The site on this DUF1905 domain-containing protein from Actinomycetota posed a mixed chemical problem. Tryptophans and phenylalanines offered broad hydrophobic surfaces, but aspartate, arginine and lysine lay close beside them. A binder had to cover the rings while accommodating charges of both signs.

Target sequence: MSAAFTFTATVWLWNGDSAWHFISLPEDVADEIEAITHGHTRGFGSVPVEVRSADVTWKTSIFPDRKSGTYLLPLKKQVRQDLGGCEEDSRVTVTVRIREM

Starting nanobody (VHH): DVQLVESGGGVVQPGGSLRLSCVASGYPIRGSFTGWYRQAPGKEREKVAHIDLLGSTYYADSAKGRFTISRDESKNTVYLQMNSLRPEDTAAYYCRAMILATFREYWGQGTLVTVSS

Predicted starting complex, target first:
């Protein structure tokens, strides 16, 4: 059984560049994920996850962000299209489940 | 196709400096994580430093205060400036990248650094 976390977050753009859309994990979720994965992350501290929002499910990785102290979840173009659009400042509810290595 | 090519290794005396370069081709480094790893004889490969896609830098304890990772997006190159080198820094140094668009990871072929008196 792998841990799963559900939360709502606001979509933001990296440096105003529309090529990279992200949501940030809440601090409490990030703390739990760090505790679960300590010493067992993939390269660059990434954690492989499966993400679900509404009826859309996809695989990706979350990445630590030193500045915020949490993880970033990228929303790739195809995923945003499947969700019906995830523009800057949109709110999205996701369930994130840690995948095995 | 994606390639990472390291250069800048060599033989240097203790206290000396070297700058390693990792030239990436086939993708823009702005959308990737890039790091430097090293492996000394008989030891496991270890991370030295990395720079994330947002430009934040991370260092192993052994590198803090002596090494600086940086990138030049116009040259698609990541650097490792190594100062105050010590014999224990002797290793093969490898560039590693993870491309966010594909989640694929790549390694360079390595460049040798020898610090000897």
């Amino acid at each position: 059984m792998s841990a799963a976390f559900t939360f709502t977050a606001t979509v933001w753009l990296w440096n105003g560049d529309s090529a990279w859309h992200f949501i940030s994990l809440p601090e409490d979720v990030a703390d739990e994920i760090e505790a679960i994965t300590h010493g067992h992350t993939r390269g660059f501290g990434s954690v492989p996850v499966e993400v679900r929002s509404a009826d859309v499910t996809w695989k990706t990785s979350i990445f630590p962000d030193r500045k915020s102290g949490t993880y970033l979840l990228p929303l790739k173009k195809q995923v945003r299209q499947d969700l019906g659009g995830c523009e800057e400042d949109s709110r999205v509810t996701v369930t994130v489940r840690i995948r095995e290595m | 196709d994606v390639q990472l090519v390291e250069s800048g290794g060599g033989v240097v005396q203790p206290g000396g400096s070297l700058r390693l370069s990792c030239v990436a081709s086939g993708y823009p480094i702005r959308g990737s994580f890039t790091g430097w790893y090293r492996q000394a004889p008989g030891k496991e490969r270890e991370k030295v430093a990395h720079i994330d896609l947002l430009g934040s830098t991370y260092y192993a304890d052994s590198a803090k205060g002596r090494f600086t990772i940086s990138r030049d997006e116009s040259k698609n190159t990541v650097y490792l400036q190594m100062n105050s080198l010590r014999p224990e820094d002797t290793a093969a140094y490898y560039c590693r990248a993870m491309i966010l668009a594909t989640f694929r990871e790549y390694w360079g072929q390595g460049t040798l650094v020898t610090v000897s008196s």

Every structure and binding outcome described here was computed rather than measured. Residues are numbered sequentially along each chain, not by an antibody scheme. All mutations were in the binder, and each variant was built on and compared with the template, the best design up to that point.

## Variant 1

Gly35→Leu with Ala97→Phe rendered the binder far less potent in prediction, and it was not kept. The original residues, in CDR1 and CDR3, only grazed the target's Phe44. The variant had no reliable bound pose, perhaps because one or both larger side chains lacked room.

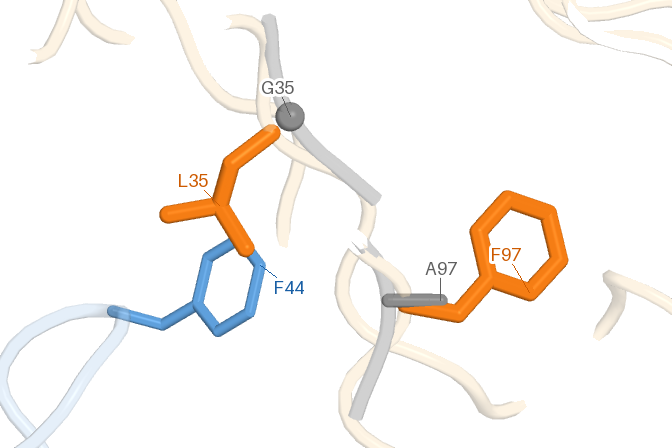
Gly35→Leu and Ala97→Phe laid onto the template's pose near target Phe44, with old side chains gray, new ones orange and target residues blue. Here and below, any dashes link polar atoms that lie close in one sampled model; the text follows the consensus of the predictions, so the two can differ.

## Variant 2

The modelling suggested that Arg30→Leu greatly hindered recognition, so arginine stayed. In CDR1 it had lain against the target's Trp14 and formed a salt bridge with Asp17. With leucine, no convincing complex emerged, suggesting that hydrophobicity could not replace arginine's reach and charge.

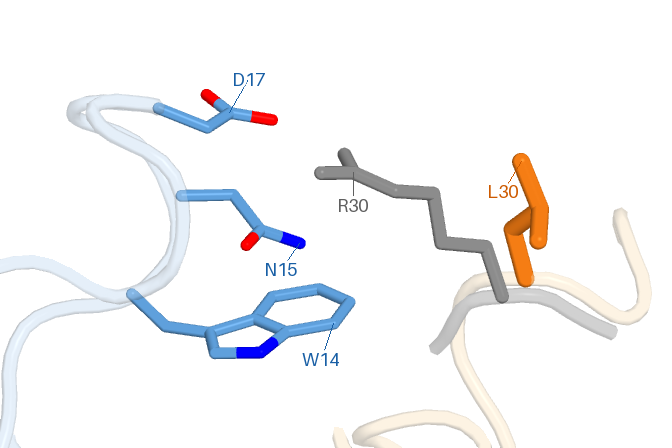
Arg30→Leu beside target Trp14, Asn15 and Asp17.

## Variant 3

Thr34→Tyr with Phe103→Tyr seemed to hurt predicted binding badly, and both were dropped. Thr34 in CDR1 had scarcely met the target's Phe44, while Phe103 in CDR3 had rested on its Thr60, Ser61, Phe63 and Lys76. Without a dependable pose, the ring added at 34 and the hydroxyl added at 103 could not be judged separately.

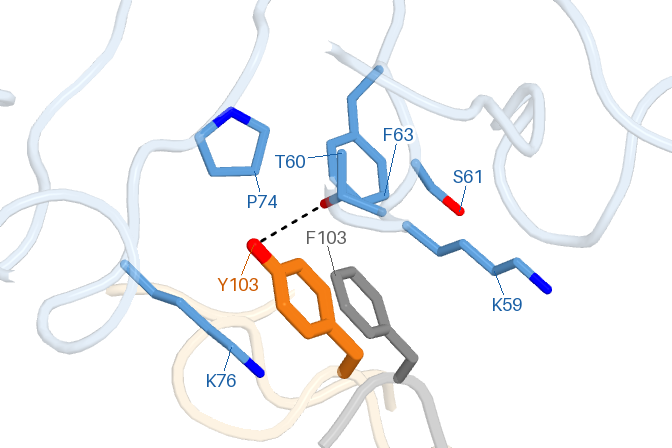
Phe103→Tyr near target Thr60, Ser61, Phe63 and Lys76.

## Variant 4

With Ala101→Glu, predicted affinity was neither raised nor lowered, and the template stood. Both versions of this CDR3 residue hydrogen-bonded to the target's Lys76 through their backbone. The new carboxylate made no salt bridge, which may explain its lack of effect.

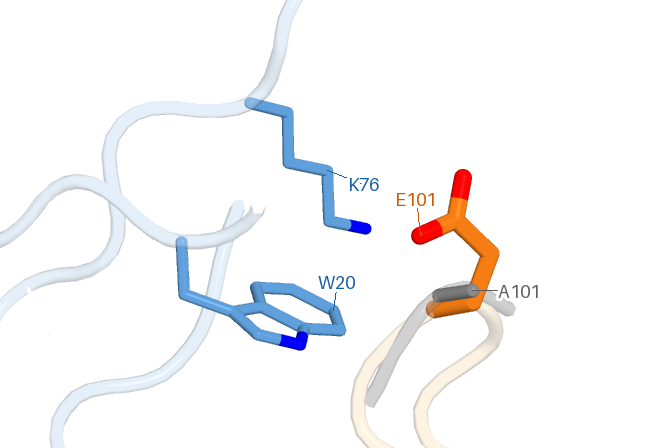
Ala101→Glu near target Trp20 and Lys76.

## Variant 5

Introducing Asp52→Glu increased predicted affinity, giving a new template. Both acids sat in CDR2 near the like charge of the target's Asp65, but glutamate also hydrogen-bonded to the backbone of Arg66, probably thanks to its extra methylene. Binder Arg30, Lys47 and Ser56 gained hydrogen bonds to the target backbone, while Thr57 lost its bond to target Arg66.

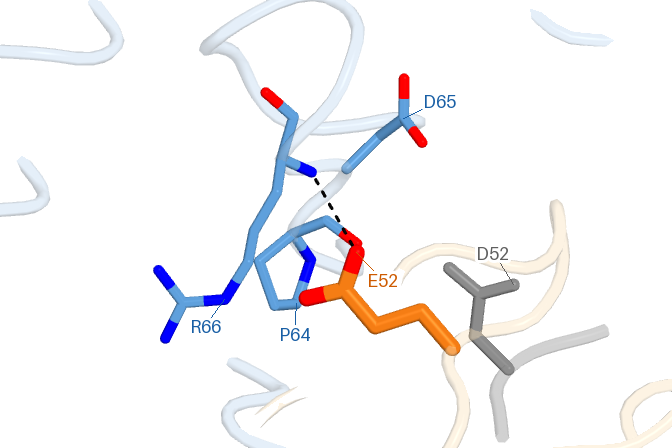
Asp52→Glu beside target Pro64, Asp65 and Arg66.

## Variant 6

The Glu52→Ser, Ala101→Glu variant showed poorer predicted binding and was set aside. Serine made no lasting contact, giving up the bond to the target's Arg66, whereas Glu101 kept alanine's contacts with target Trp20 and Lys76. Since Glu101 had been neutral earlier, serine was the likelier cause, even though it removed a like-charge pairing.

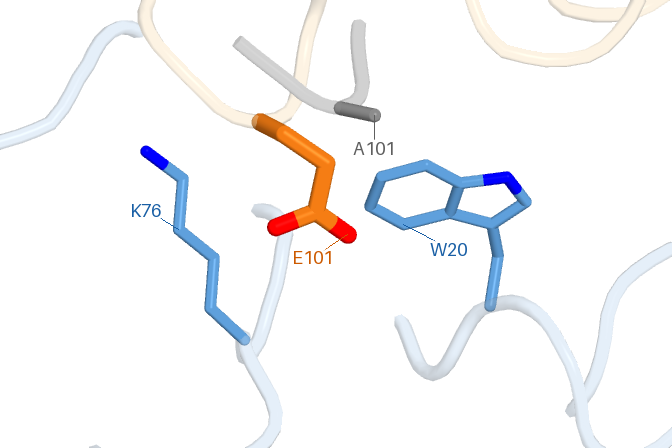
Ala101→Glu alongside target Trp20 and Lys76.

## Variant 7

Gly31→Arg with Ser56→Arg made the binder much less potent in the model, and neither was retained. Gly31 in CDR1 had brushed the target's Trp14, and Ser56 in CDR2 had touched its Arg66 and bonded to the backbone of Lys67. No credible pose remained. Another positive charge beside those basic residues may have been unfavorable, as may losing glycine's flexibility.

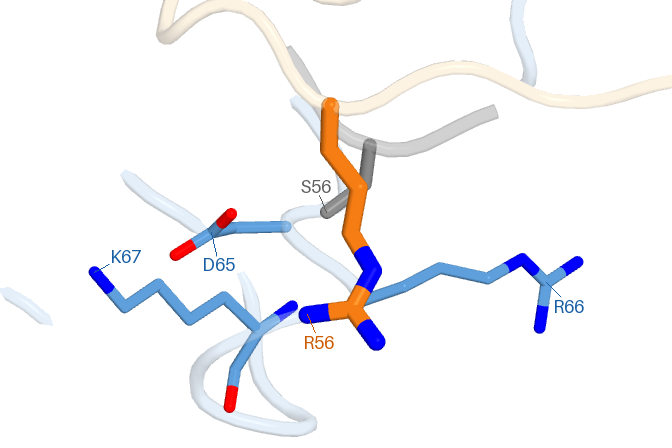
Ser56→Arg near target Asp65, Arg66 and Lys67.

## Variant 8

The model indicated that Glu52→Asp with Ala101→Ser hindered recognition, leaving the template in place. Aspartate lost the bond to the target's Arg66 and only skimmed Pro64. Ser101 barely reached target Trp20 and Lys76, both of which alanine had engaged. The result again fitted a need for length at 52, although serine may have contributed.

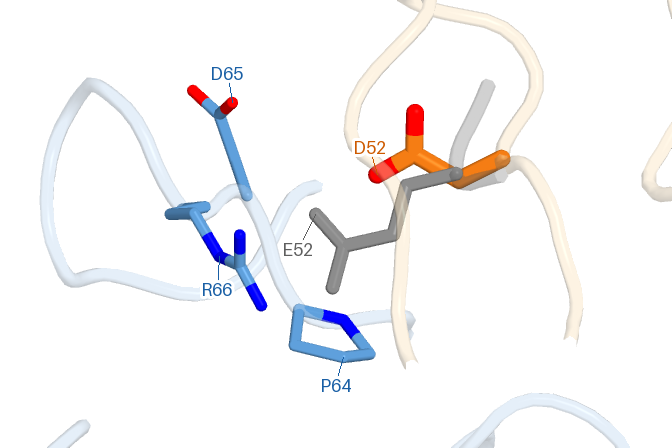
Glu52→Asp near target Pro64, Asp65 and Arg66.

## Variant 9

Glu52→Trp with Thr57→Asp appeared very harmful to predicted binding and was discarded. Glu52 had bonded to the backbone of the target's Arg66, which nearby Thr57 hardly touched. The variant could not be placed reliably on the target. An indole might have crowded this polar spot, but the aspartate's share was unknown.

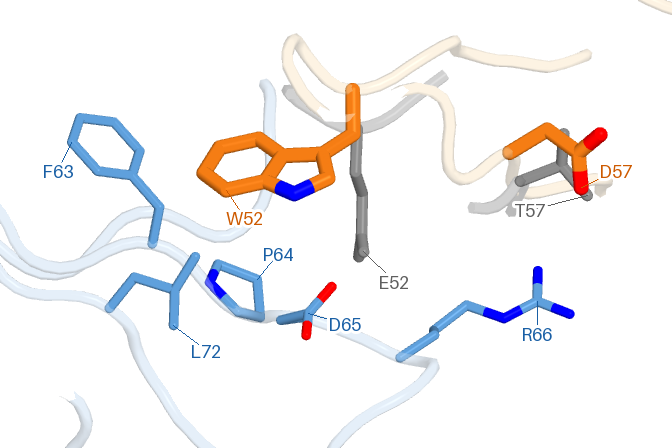
Glu52→Trp and Thr57→Asp near target Pro64, Asp65 and Arg66.

## Variant 10

With Phe33→Trp and Leu54→Arg, predicted affinity was raised, and this became the template. Trp33 in CDR1 kept the contacts with the target's Phe44 and Phe63, using a broader ring. In CDR2, Leu54 had touched target Trp14, Asp65 and Leu72, whereas arginine lay against Trp12, Trp14 and Lys67 and formed a salt bridge with Asp65. Either mutation could have supplied the gain.

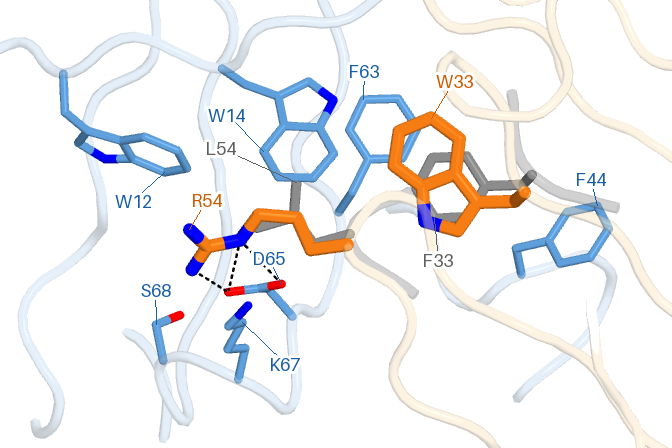
Phe33→Trp and Leu54→Arg among target Trp12, Trp14, Phe44, Phe63 and Asp65.

## Variant 11

Introducing Thr34→Ser and Phe103→Asp left predicted affinity about the same, so the template was unchanged. Serine, like threonine, only grazed the target's Phe44. Asp103 gave up phenylalanine's packing on target Thr60, Ser61, Phe63 and Pro74 but formed a salt bridge with Lys76. Charge pairing may have offset the lost surface.

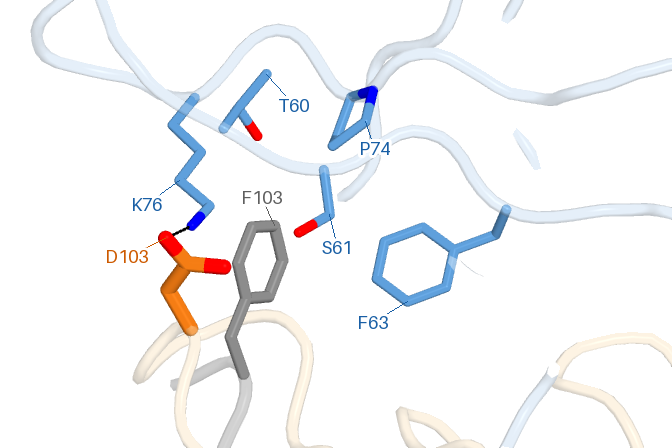
Phe103→Asp near target Ser61, Phe63, Pro74 and Lys76.

## Variant 12

The Gly35→Tyr, Phe103→Ile variant showed weaker modelled binding and was not adopted. Tyr35 went beyond glycine's faint contact, lying against the target's Gly43 and Phe44 and bonding to the latter's backbone. Ile103 retained only target Phe63 and Lys76, with no charge to compensate. That loss, or strain from fitting tyrosine, may have outweighed the new contacts.

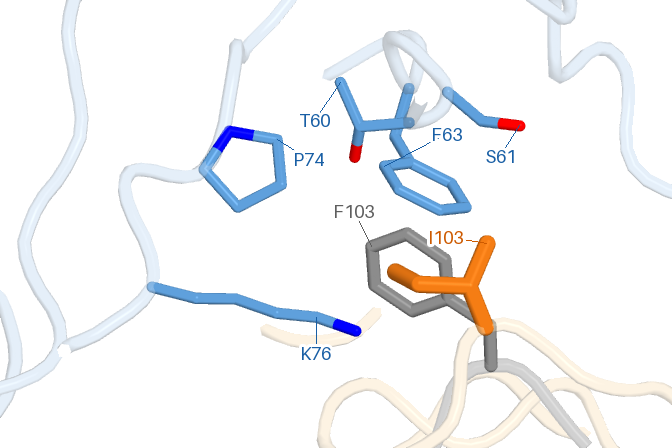
Phe103→Ile near target Thr60, Ser61, Phe63 and Lys76.

## Variant 13

Arg54→Glu with Met98→Val rendered the binder far less potent in prediction, and both were rejected. Glu54 traded arginine's packing and salt bridge for a hydrogen bond to the target's Trp14. Val98 in CDR3 still touched target Phe44 and Phe63, but the binder shifted, and its Tyr37 and Lys47 lost their bonds to target Gly43. Charge reversal near target Asp65 was a plausible cause, as was valine's shorter reach.

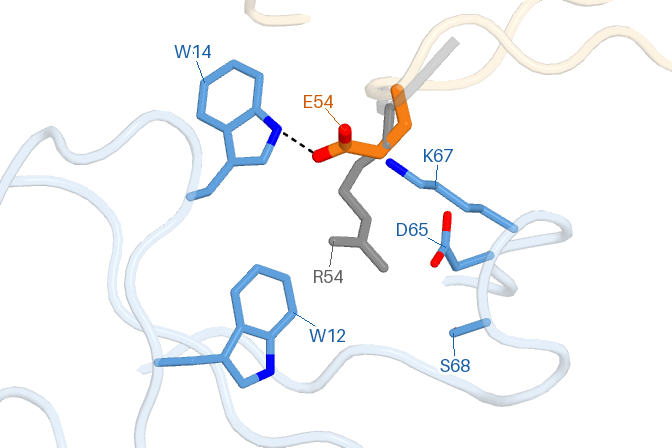
Arg54→Glu near target Trp12, Trp14, Asp65 and Lys67.

## Variant 14

The modelling suggested that Thr34→Ser with Arg54→Leu did not appreciably affect recognition, and the template stayed. Ser34 remained marginal to the target's Phe44. Leucine lost the salt bridge but packed on target Trp14, Asp65 and Leu72, while binder Glu52 gained a salt bridge with target Arg66. Arg54 thus looked replaceable, hinting that Trp33 mattered more in variant 10.

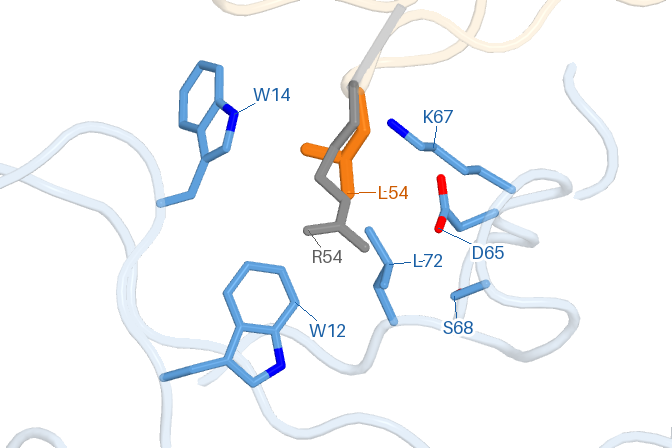
Arg54→Leu near target Trp14, Asp65 and Leu72.

## Variant 15

Thr34→His with Leu100→Gly seemed to damage predicted binding severely and went no further. Thr34 had been peripheral to the target's Phe44, but Leu100 in CDR3 had covered its Trp20 and Phe22. No trustworthy pose was found. Glycine probably left those rings uncovered, though histidine was also the second ring at 34 to accompany a lost pose.

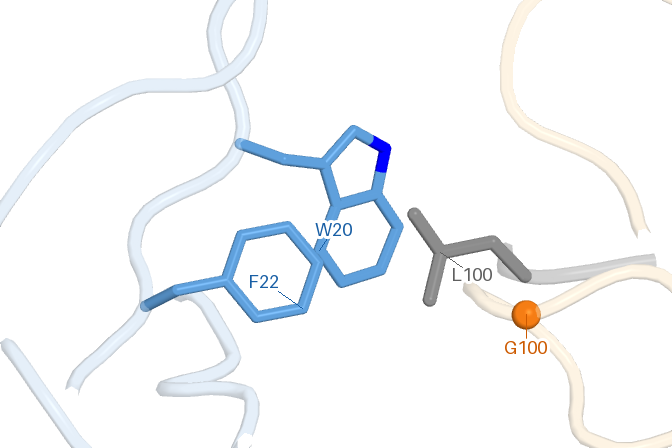
Leu100→Gly laid onto the template's pose beside target Trp20 and Phe22.

## Variant 16

With Pro28→Ser and Phe103→Asp, predicted affinity rose, and both were carried forward. Ser28 in CDR1 lost proline's contact with the target's Asp17. Asp103 replaced phenylalanine's broad packing with a hydrogen bond to target Ser61, while binder Leu100 gained contacts with target Phe63, Pro74 and Lys76. Asp103 had appeared in a neutral variant, so a more flexible CDR1 may have helped, but serine's own contacts did not explain the gain.

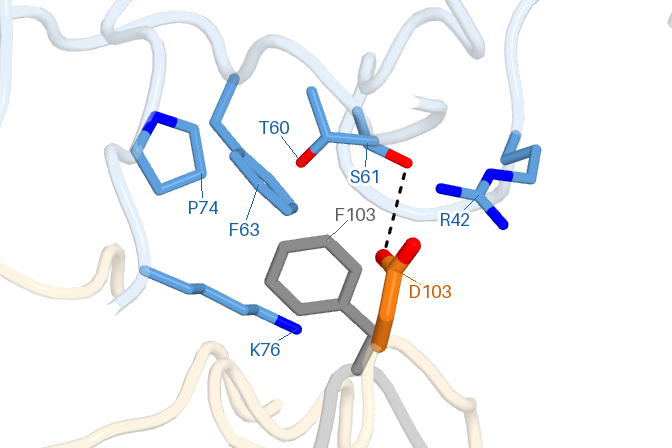
Phe103→Asp near target Ser61, Phe63 and Lys76.

## Variant 17

Introducing Leu53→Trp and Arg54→Gln sharply decreased predicted affinity, and neither was kept. Trp53 in CDR2 added the target's Trp12 and Leu72 to leucine's contacts with Trp14 and Phe22. Gln54 hydrogen-bonded to target Asp65 but lost arginine's packing. Since leucine had served at 54, lost packing or an oversized Trp53 seemed likelier causes than lost charge.

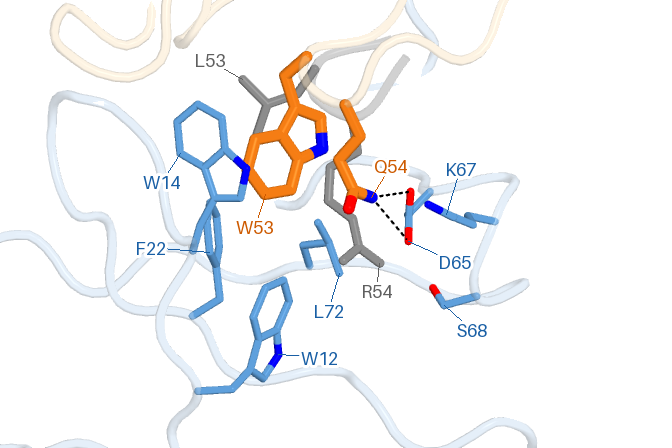
Leu53→Trp and Arg54→Gln among target Trp12, Trp14, Phe22, Asp65 and Leu72.

## Variant 18

The Tyr58→Asn, Met98→Phe variant showed better predicted binding and became the template. Asn58 in CDR2, like tyrosine, only skimmed the target's Arg66. Phe98 kept methionine's partners, target Phe44 and Phe63, and may have suited them better as a ring, though it was never tested alone. Binder Arg30 gained a backbone hydrogen bond to target Trp14, while Tyr37 and Lys47 lost their bonds to target Gly43.

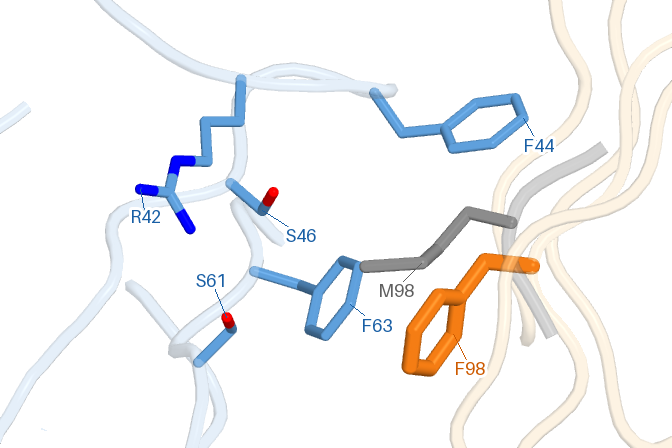
Met98→Phe beside target Phe44 and Phe63.

## What the target wanted

Variant 18 was the best design overall, with a confidently modelled interface and far better predicted binding than the start. It carried Pro28→Ser, Phe33→Trp, Asp52→Glu, Leu54→Arg, Tyr58→Asn, Met98→Phe and Phe103→Asp.

Final sequence: DVQLVESGGGVVQPGGSLRLSCVASGYSIRGSWTGWYRQAPGKEREKVAHIELRGSTNYADSAKGRFTISRDESKNTVYLQMNSLRPEDTAAYYCRAFILATDREYWGQGTLVTVSS

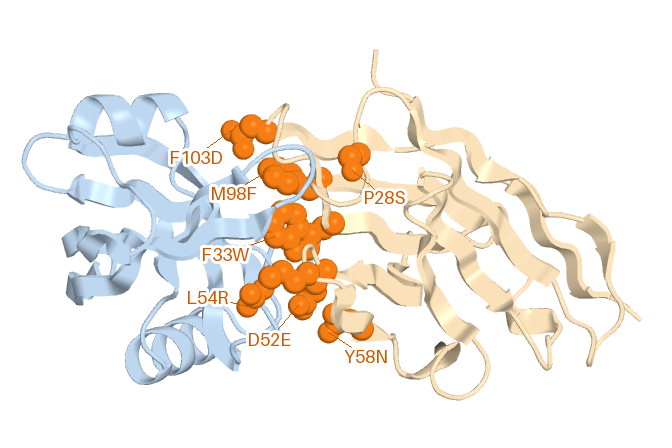
The final complex, with the target pale blue, the binder pale orange and side chains that differ from the start as orange spheres.

The predictions favored covering the target's aromatic residues. Binder Trp33 and Phe98, joined by His50 and Arg96, enclosed target Phe44, and the first two also reached Phe63. Binder Leu53 covered target Trp14 and Phe22, and Leu100 covered Trp20 and Phe22.

Around these rings, the clearest computed preferences, each from a single mutation, were arginine over leucine at binder position 30, beside target Trp14, and glutamate over aspartate at 52, reaching the backbone of target Arg66. Position 54 accepted arginine or leucine, both of which packed on target Trp14. Position 103 accepted phenylalanine or aspartate near target Lys76, and 101 accepted alanine or glutamate.

The evidence on what to avoid came mostly from paired mutations and was less certain. The predictions disfavored bulk at binder positions 31, 34, 35 and 97, shorter side chains at 52, 98 and 100, tryptophan at 52 or 53, glutamate or glutamine at 54, and arginine at 56 beside the target's basic loop.